# Side-chain substitutions in a nanobody against a bacterial DUF3253 protein

The site on this bacterial DUF3253 domain-containing protein is largely helical, with alanines, leucines and a methionine lying among polar and charged residues. A binder must cover the shallow nonpolar surface while accommodating the polar groups around it.

Target sequence: MHPSDPQIEAALLALIAQRGHRASACPSEVARALSPDDWPVLMPRVRQVAGQLAQSGMLDISQGGQSVSPSTLPHGPWKGPIRVRLPRAT

Starting nanobody (VHH): QVQLVESGGGLVQTGDSLRLSCAASGRTFGIYIMGWFRQAPGKERELVAAINWETGATYYADFAKGRFTISRDNAKNMLYLRMSSLKPEDTAVYYCAAFRVPFGASPTELFNYWGQGTQVTVSS

Backbone model:
Amino acid sequence: MHPSDPQIEAALLALIAQRGHRASACPSEVARALSPDDWPVLMPRVRQVAGQLAQSGMLDISQGGQSVSPSTLPHGPWKGPIRVRLPRAT
Amino acid sequence: QVQLVESGGGLVQTGDSLRLSCAASGRTFGIYIMGWFRQAPGKERELVAAINWETGATYYADFAKGRFTISRDNAKNMLYLRMSSLKPEDTAVYYCAAFRVPFGASPTELFNYWGQGTQVTVSS
């Protein structure tokens, strides 16, 4: 059975909360946890859900140590790995 | 370690409003995210709304936007869900969930704590 978008939402929130403010995480950890035998197929959906969560302020996205705009994730120029993390209060 | 207790469910009519509460107790240090999930009969559990405990940022499932409001009271360790314009499709068991820094947990533990749930039934 393929993971649903609600499962991906919950797993991403769990992952960033688990890491707290000390570290970012690779979203592939979510894909591997939910679909260990087929996780690369899940990655586009994981990235899309991460973008939706980022637009709401629930997580931050970075690439190469640089924050990226959440509005560009579904169609953006992001080639290569991204990281997700729990936002800090400023 | 963390206990979550939901309350406020019940039988209501289409168009009614209802406020759910979730009391968090025990070792609540390190909770970063809380949320409401629901599960209707024969369906999988789905996210309704989530809140970043520190910043107050919120996220809503599409079906909840414009009708439901998540909020928190950090001092009382309370999470709330105000539901308005209720529909029969909102009939489900509603669960409170919390994430904190896991004590000794592996990366594969995705949600740490769940309440027992509170039933919401919306009649036509």
């Amino acid at each position: 059975m393929h993971p649903s978008d609600p499962q991906i939402e919950a797993a991403l929130l769990a992952l960033i909360a688990q890491r707290g403010h000390r570290a970012s995480a690779c979203p592939s950890e979510v894909a591997r946890a939910l679909s260990p035998d087929d996780w690369p197929v899940l990655m586009p959906r994981v990235r899309q859900v991460a973008g939706q969560l980022a637009q709401s302020g629930m997580l931050d996205i970075s690439q190469g140590g640089q924050s990226v705009s959440p509005s560009t994730l579904p169609h953006g120029p992001w080639k290569g790995p991204i990281r997700v993390r729990l936002p800090r209060a400023t | 370690q963390v206990q979550l207790v939901e309350s406020g469910g019940g039988l209501v009519q289409t168009g009614d409003s209802l406020r759910l509460s979730c009391a968090a107790s025990g070792r609540t240090f390190g909770i970063y995210i809380m949320g409401w999930f629901r599960q209707a009969p024969g369906k999988e559990r789905e996210l309704v709304a989530a809140i970043n405990w520190e910043t107050g940022a919120t996220y809503y499932a599409d079906f909840a936007k414009g009708r439901f409001t998540i909020s928190r009271d950090n001092a009382k360790n309370m999470l709330y869900l105000r539901m308005s314009s209720l529909k029969p499709e909102d009939t489900a068991v509603y669960y409170c969930a919390a994430f904190r820094v896991p004590f000794g947990a592996s990366p594969t533990e995705l949600f740490n704590y769940w309440g027992q749930g509170t039933q919401v039934t919306v009649s036509s």

No affinities or structures were measured; every pose and outcome here is a prediction. Residues are numbered sequentially along each chain, not by an antibody scheme. Each trial made one substitution in the best nanobody so far, called the parent.

## 1. Leu110 to Ile

Leu110 in CDR3, which touched target Ala11, was changed to Ile. The substitution was computed to be roughly neutral, and the parent was kept. Ile110 had no steady target contact, and binder Glu54 stopped packing against target His21. The Ala11 contact appeared to matter little.

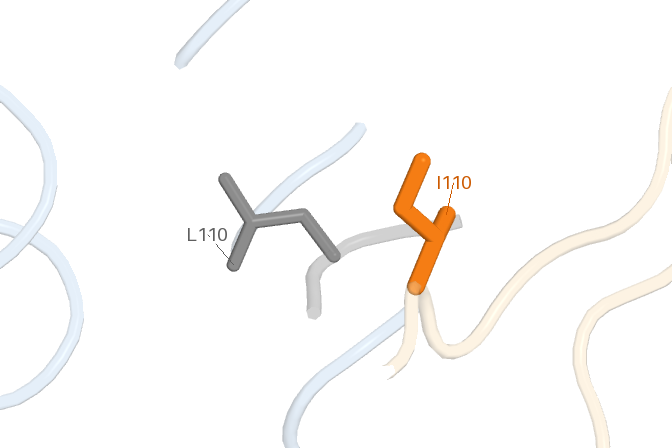
Leu110 to Ile, with the old binder laid onto the new pose and no target residue near enough to draw; close-ups show old side chains in gray, new ones in orange and target residues in blue. Throughout, dashed lines are the polar contacts of just the one model drawn; only those that persist from model to model count as bonds in the text.

## 2. Tyr59 to Ile

Tyr59 in CDR2 hydrogen-bonded to target Glu9 and lay against Glu9, Leu53, Ser56 and Met58. Replacing it with Ile gave a large predicted loss. The variant could not be placed reliably, perhaps because a short, branched side chain cannot span the surface the ring covered.

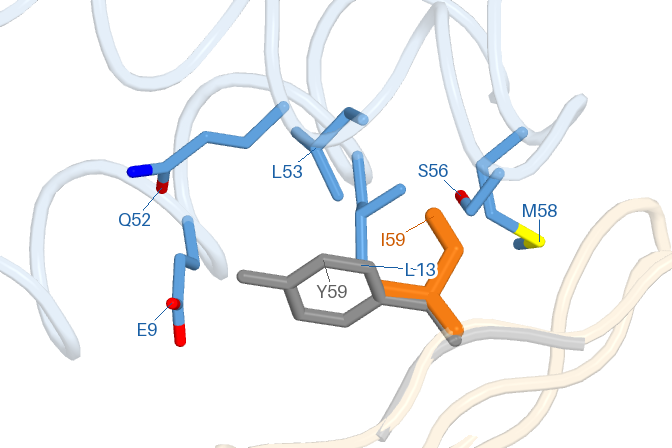
Tyr59 to Ile, laid onto the parent's pose, with target Glu9, Leu53, Ser56 and Met58.

## 3. Pro102 to Gly

Pro102 in CDR3, which had no persistent target contact, became Gly. The result was a predicted gain, and this variant became the parent. Gly102 formed a backbone-to-backbone hydrogen bond with target Gln18, while binder Thr108 came against target Ala33. Glycine adds flexibility and restores the amide hydrogen that proline lacks, either of which could have helped the loop meet the target backbone.

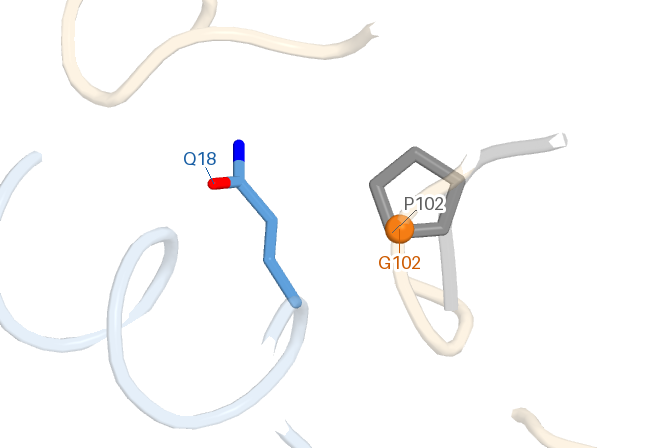
Pro102 to Gly, beside target Gln18.

## 4. Ala57 to Lys

Ala57 in CDR2 rested against target Gly57 and was replaced by Lys. This was computed to be strongly unfavorable. No dependable pose emerged. An alanine facing a glycine suggests a close approach, with little room for a long, charged side chain.

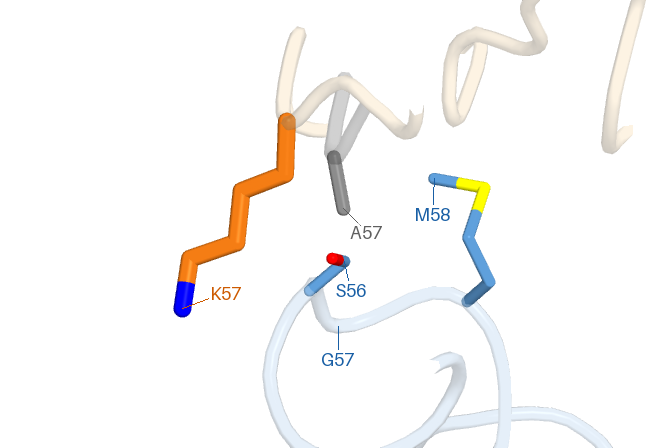
Ala57 to Lys, near target Ser56, Gly57 and Met58.

## 5. Ala57 to Tyr

The same alanine, opposite target Gly57, was changed to Tyr. A large predicted loss followed. Tyr57 still touched Gly57, but binder Ile33 lost target Ala17, suggesting that the added bulk disturbed the fit elsewhere.

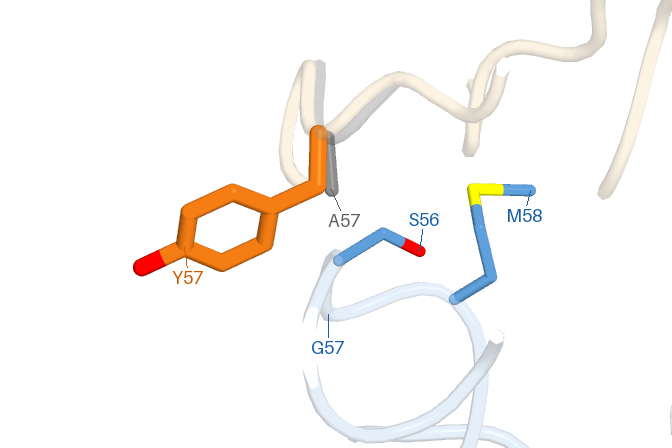
Ala57 to Tyr, near target Ser56, Gly57 and Met58.

## 6. Ala57 to Trp

Trp was next substituted for Ala57 at the contact with target Gly57. It too was computed to be highly unfavorable, and the binding mode was uncertain. Since charged and aromatic replacements fared alike, size was the likeliest common cause.

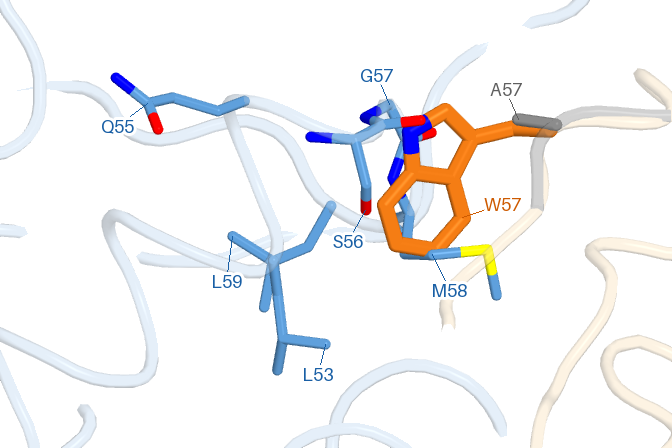
Ala57 to Trp, laid onto the parent's pose, with target Gln55, Ser56, Gly57 and Met58.

## 7. Tyr59 to Leu

Leu replaced Tyr59, the ring that bridged target Glu9, Leu53, Ser56 and Met58. The predicted loss was large. As with Ile, no reliable complex was obtained, implying that hydrophobicity alone was insufficient here.

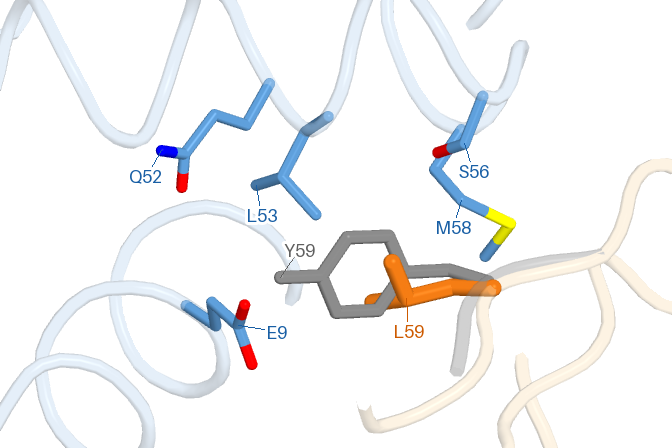
Tyr59 to Leu, among target Glu9, Gln52, Leu53, Ser56 and Met58.

## 8. Ile33 to Gln

Ile33 in CDR1, nestled among target Leu13, Ile16, Ala17, Met58 and Leu86, was changed to Gln. The substitution was computed to be strongly unfavorable and left the pose unresolved. Burying an amide in this nonpolar patch would probably strip away its water without supplying new hydrogen-bond partners.

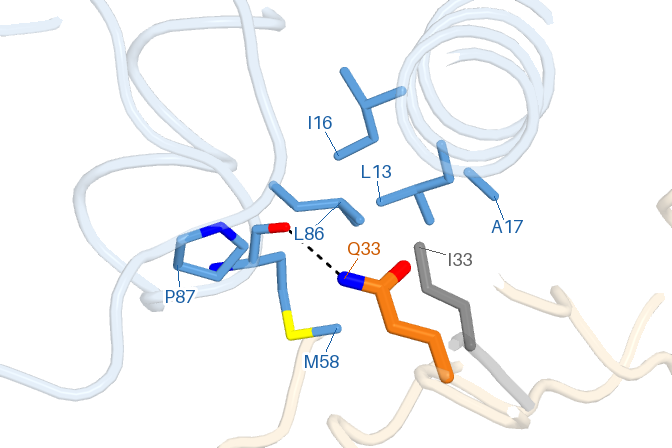
Ile33 to Gln, with target Leu13, Ile16, Ala17, Met58 and Leu86.

## 9. Tyr59 to Phe

Changing Tyr59 to Phe removed the hydroxyl that bonded to target Glu9. Predicted binding was essentially unchanged, and Tyr was retained. Phe59 still covered target Glu9, Leu53 and Met58, though not Ser56. In the binder framework, Glu44 lost its hydrogen bond to target Ser4, and Glu46 its contact with target Pro6. The ring thus seemed more important than the hydroxyl.

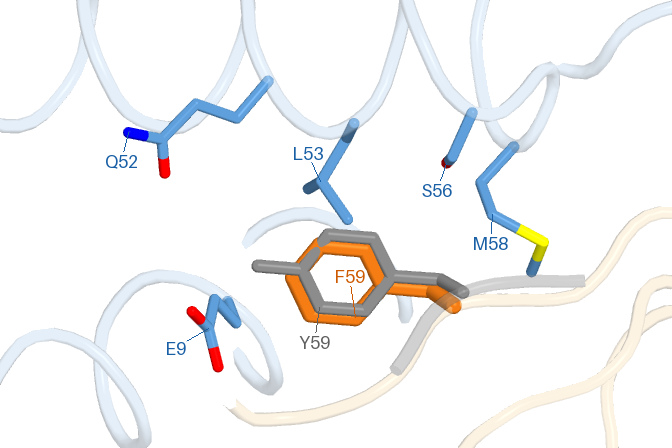
Tyr59 to Phe, among target Glu9, Gln52, Leu53, Ser56 and Met58.

## 10. Glu54 to Leu

Glu54 in CDR2, hydrogen-bonded to target His21, was replaced by Leu. This produced a large predicted loss, with no trustworthy pose. Leucine cannot accept a hydrogen bond, so the histidine may have been left without a polar partner.

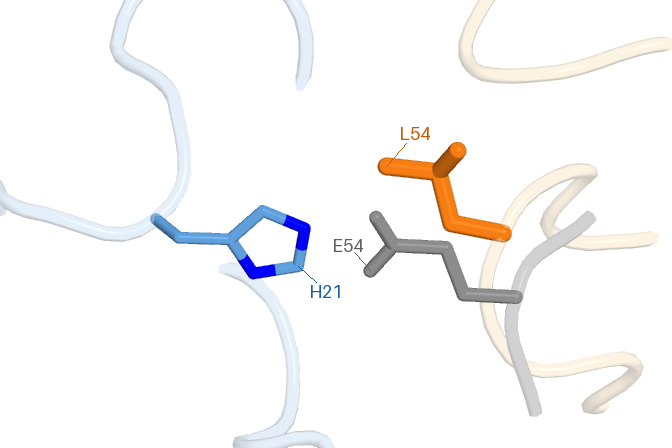
Glu54 to Leu, beside target His21.

## 11. Phe99 to Leu

Phe99 in CDR3 lay over target Ala14 and Ala17 and was changed to Leu. The change was computed to be highly unfavorable. Leu99 kept those contacts and added target Leu13, but CDR1 shifted. Binder Tyr32 left target Gly20 and His21 for Ile16, Pro87 and a hydrogen bond to the Met58 backbone, while binder Ile33 lost target Ile16. The flat ring may have been needed to seat the binder on the helix.

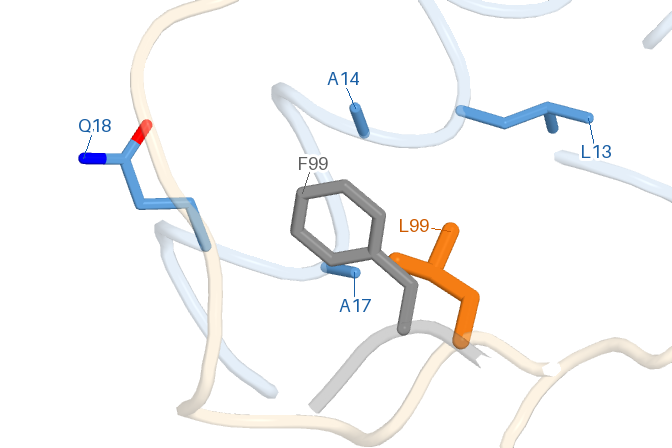
Phe99 to Leu, with target Leu13, Ala14, Ala17 and Gln18.

## 12. Thr108 to Leu

Thr108 in CDR3, which touched target Ala33, became Leu. This was computed to be favorable, and the variant, now carrying Gly102 and Leu108, became the parent. Leu108 settled against target Leu15, and binder Phe111 reached target Gln18. The longer, nonpolar side chain plausibly buried more hydrophobic surface.

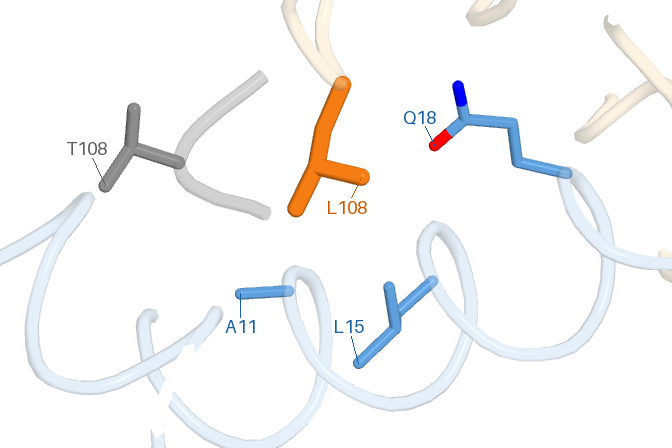
Thr108 to Leu, with the old binder laid onto the new pose, near target Ala11, Leu15 and Gln18.

## 13. Tyr59 to Arg

Arg was introduced in place of Tyr59, next to target Glu9, Leu53, Ser56 and Met58. The outcome was a large predicted loss. Arg59 nevertheless formed a salt bridge with Glu9, hydrogen-bonded to target Gln52 and still touched Leu53 and Met58. Binder Glu44 switched its hydrogen bond from target Ser4 to Gln7. The new contacts do not explain the loss, though Arg, like Ile and Leu, lacks an aromatic ring.

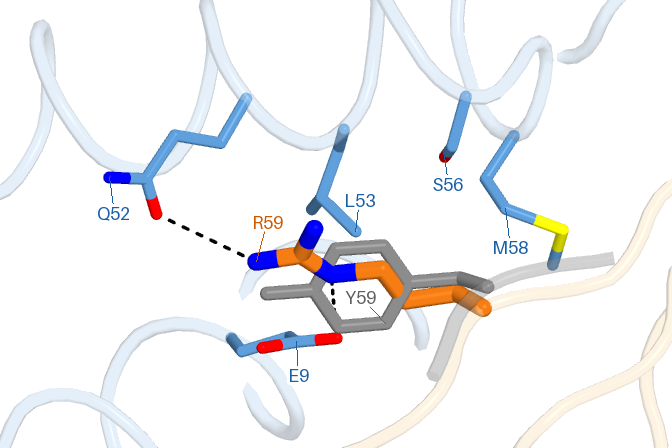
Tyr59 to Arg, among target Glu9, Gln52, Leu53, Ser56 and Met58.

## 14. Gly102 to Pro

Gly102, whose backbone now hydrogen-bonded to target Gln18 and Arg22, was returned to Pro. The reversal was computed to be strongly unfavorable, so Gly stayed. Pro102 touched Gln18 but made neither hydrogen bond, supporting the inference from trial 3 that this position acts through its backbone.

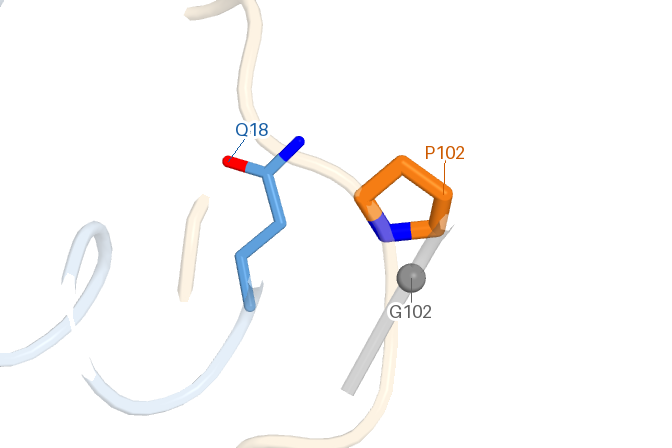
Gly102 to Pro, beside target Gln18.

## 15. Asn52 to Ser

Asn52 in CDR2, in contact with target Met58, was shortened to Ser. A large predicted loss resulted, and the variant had no well-defined pose. Serine may have been too short to reach Met58 or to support the loop's shape.

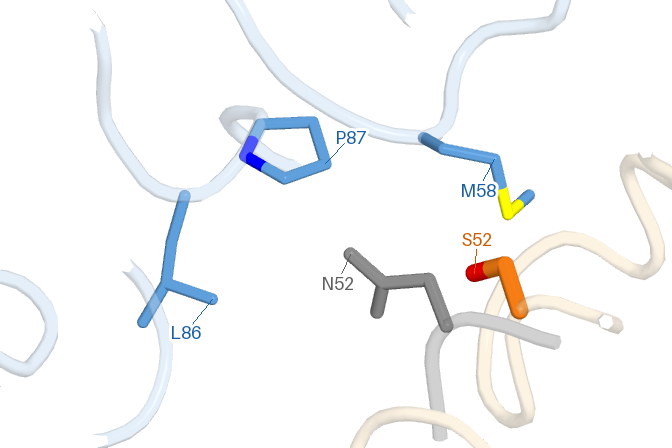
Asn52 to Ser, with target Met58, Leu86 and Pro87.

## 16. Tyr32 to Asn

Tyr32 in CDR1 spanned target Ala17, Gly20, His21 and Leu86 and was changed to Asn. This gave a predicted loss, milder than the earlier ones. Asn32 kept Ala17 and Leu86 and hydrogen-bonded to the Ala17 backbone, but no longer reached Gly20 or His21. Elsewhere, binder Glu44, Glu54 and Phe99 gained contacts, while binder Leu47 lost target Glu9 and Phe111 lost target Gln18. The new bonds apparently did not repay the surface left uncovered.

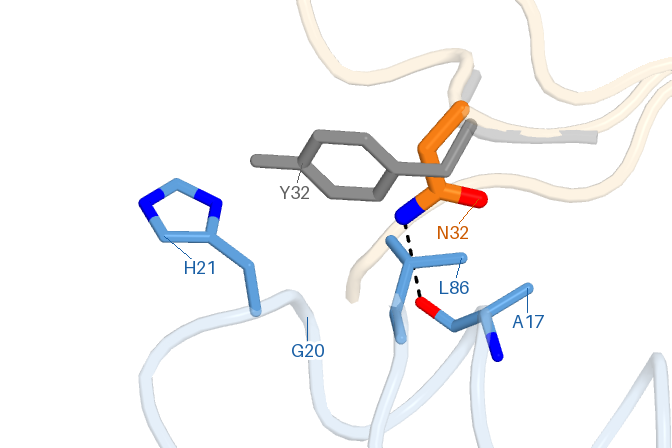
Tyr32 to Asn, with target Ala17, Gly20, His21 and Leu86.

## What the predictions favor at this site

The best design was the variant from trial 12, combining Pro102 to Gly with Thr108 to Leu. It showed a large predicted gain over the start and a confidently modelled interface.

Final nanobody: QVQLVESGGGLVQTGDSLRLSCAASGRTFGIYIMGWFRQAPGKERELVAAINWETGATYYADFAKGRFTISRDNAKNMLYLRMSSLKPEDTAVYYCAAFRVGFGASPLELFNYWGQGTQVTVSS

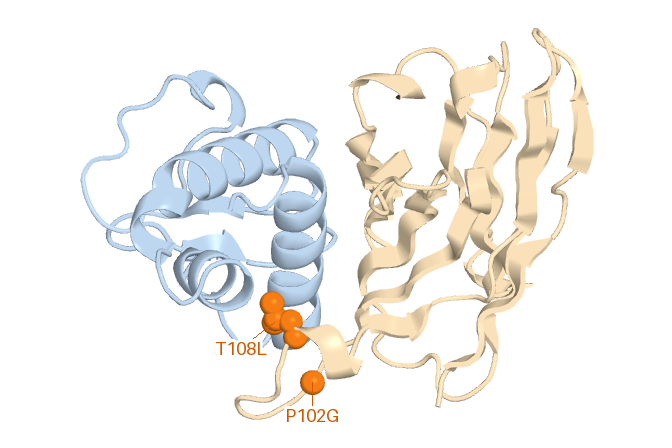
The final complex, with the target in pale blue, the binder in pale orange and the side chains that differ from the start as orange spheres.

The predictions favor a nonpolar residue such as Ile at binder position 33, against target Leu13, Ile16, Met58 and Leu86. They also favor aromatic rings at binder positions 32, 59 and 99, covering the target's Ala17–His21 stretch, Leu53–Met58 patch and Ala14, respectively. Either Tyr or Phe served at 59. In CDR2, they favor a small residue at 57 opposite target Gly57, Asn52 beside target Met58, and Glu54 as a hydrogen-bond partner for target His21. In CDR3, they favor Gly102 for backbone bonds to target Gln18 and Arg22, and Leu108 against target Leu15, while position 110 tolerated Ile.

They disfavor bulk at binder position 57, a polar side chain at 33, a nonpolar one at 54, a shortened one at 52, proline at 102, and removal of the rings at 32, 59 or 99, even in exchange for a new hydrogen bond or salt bridge.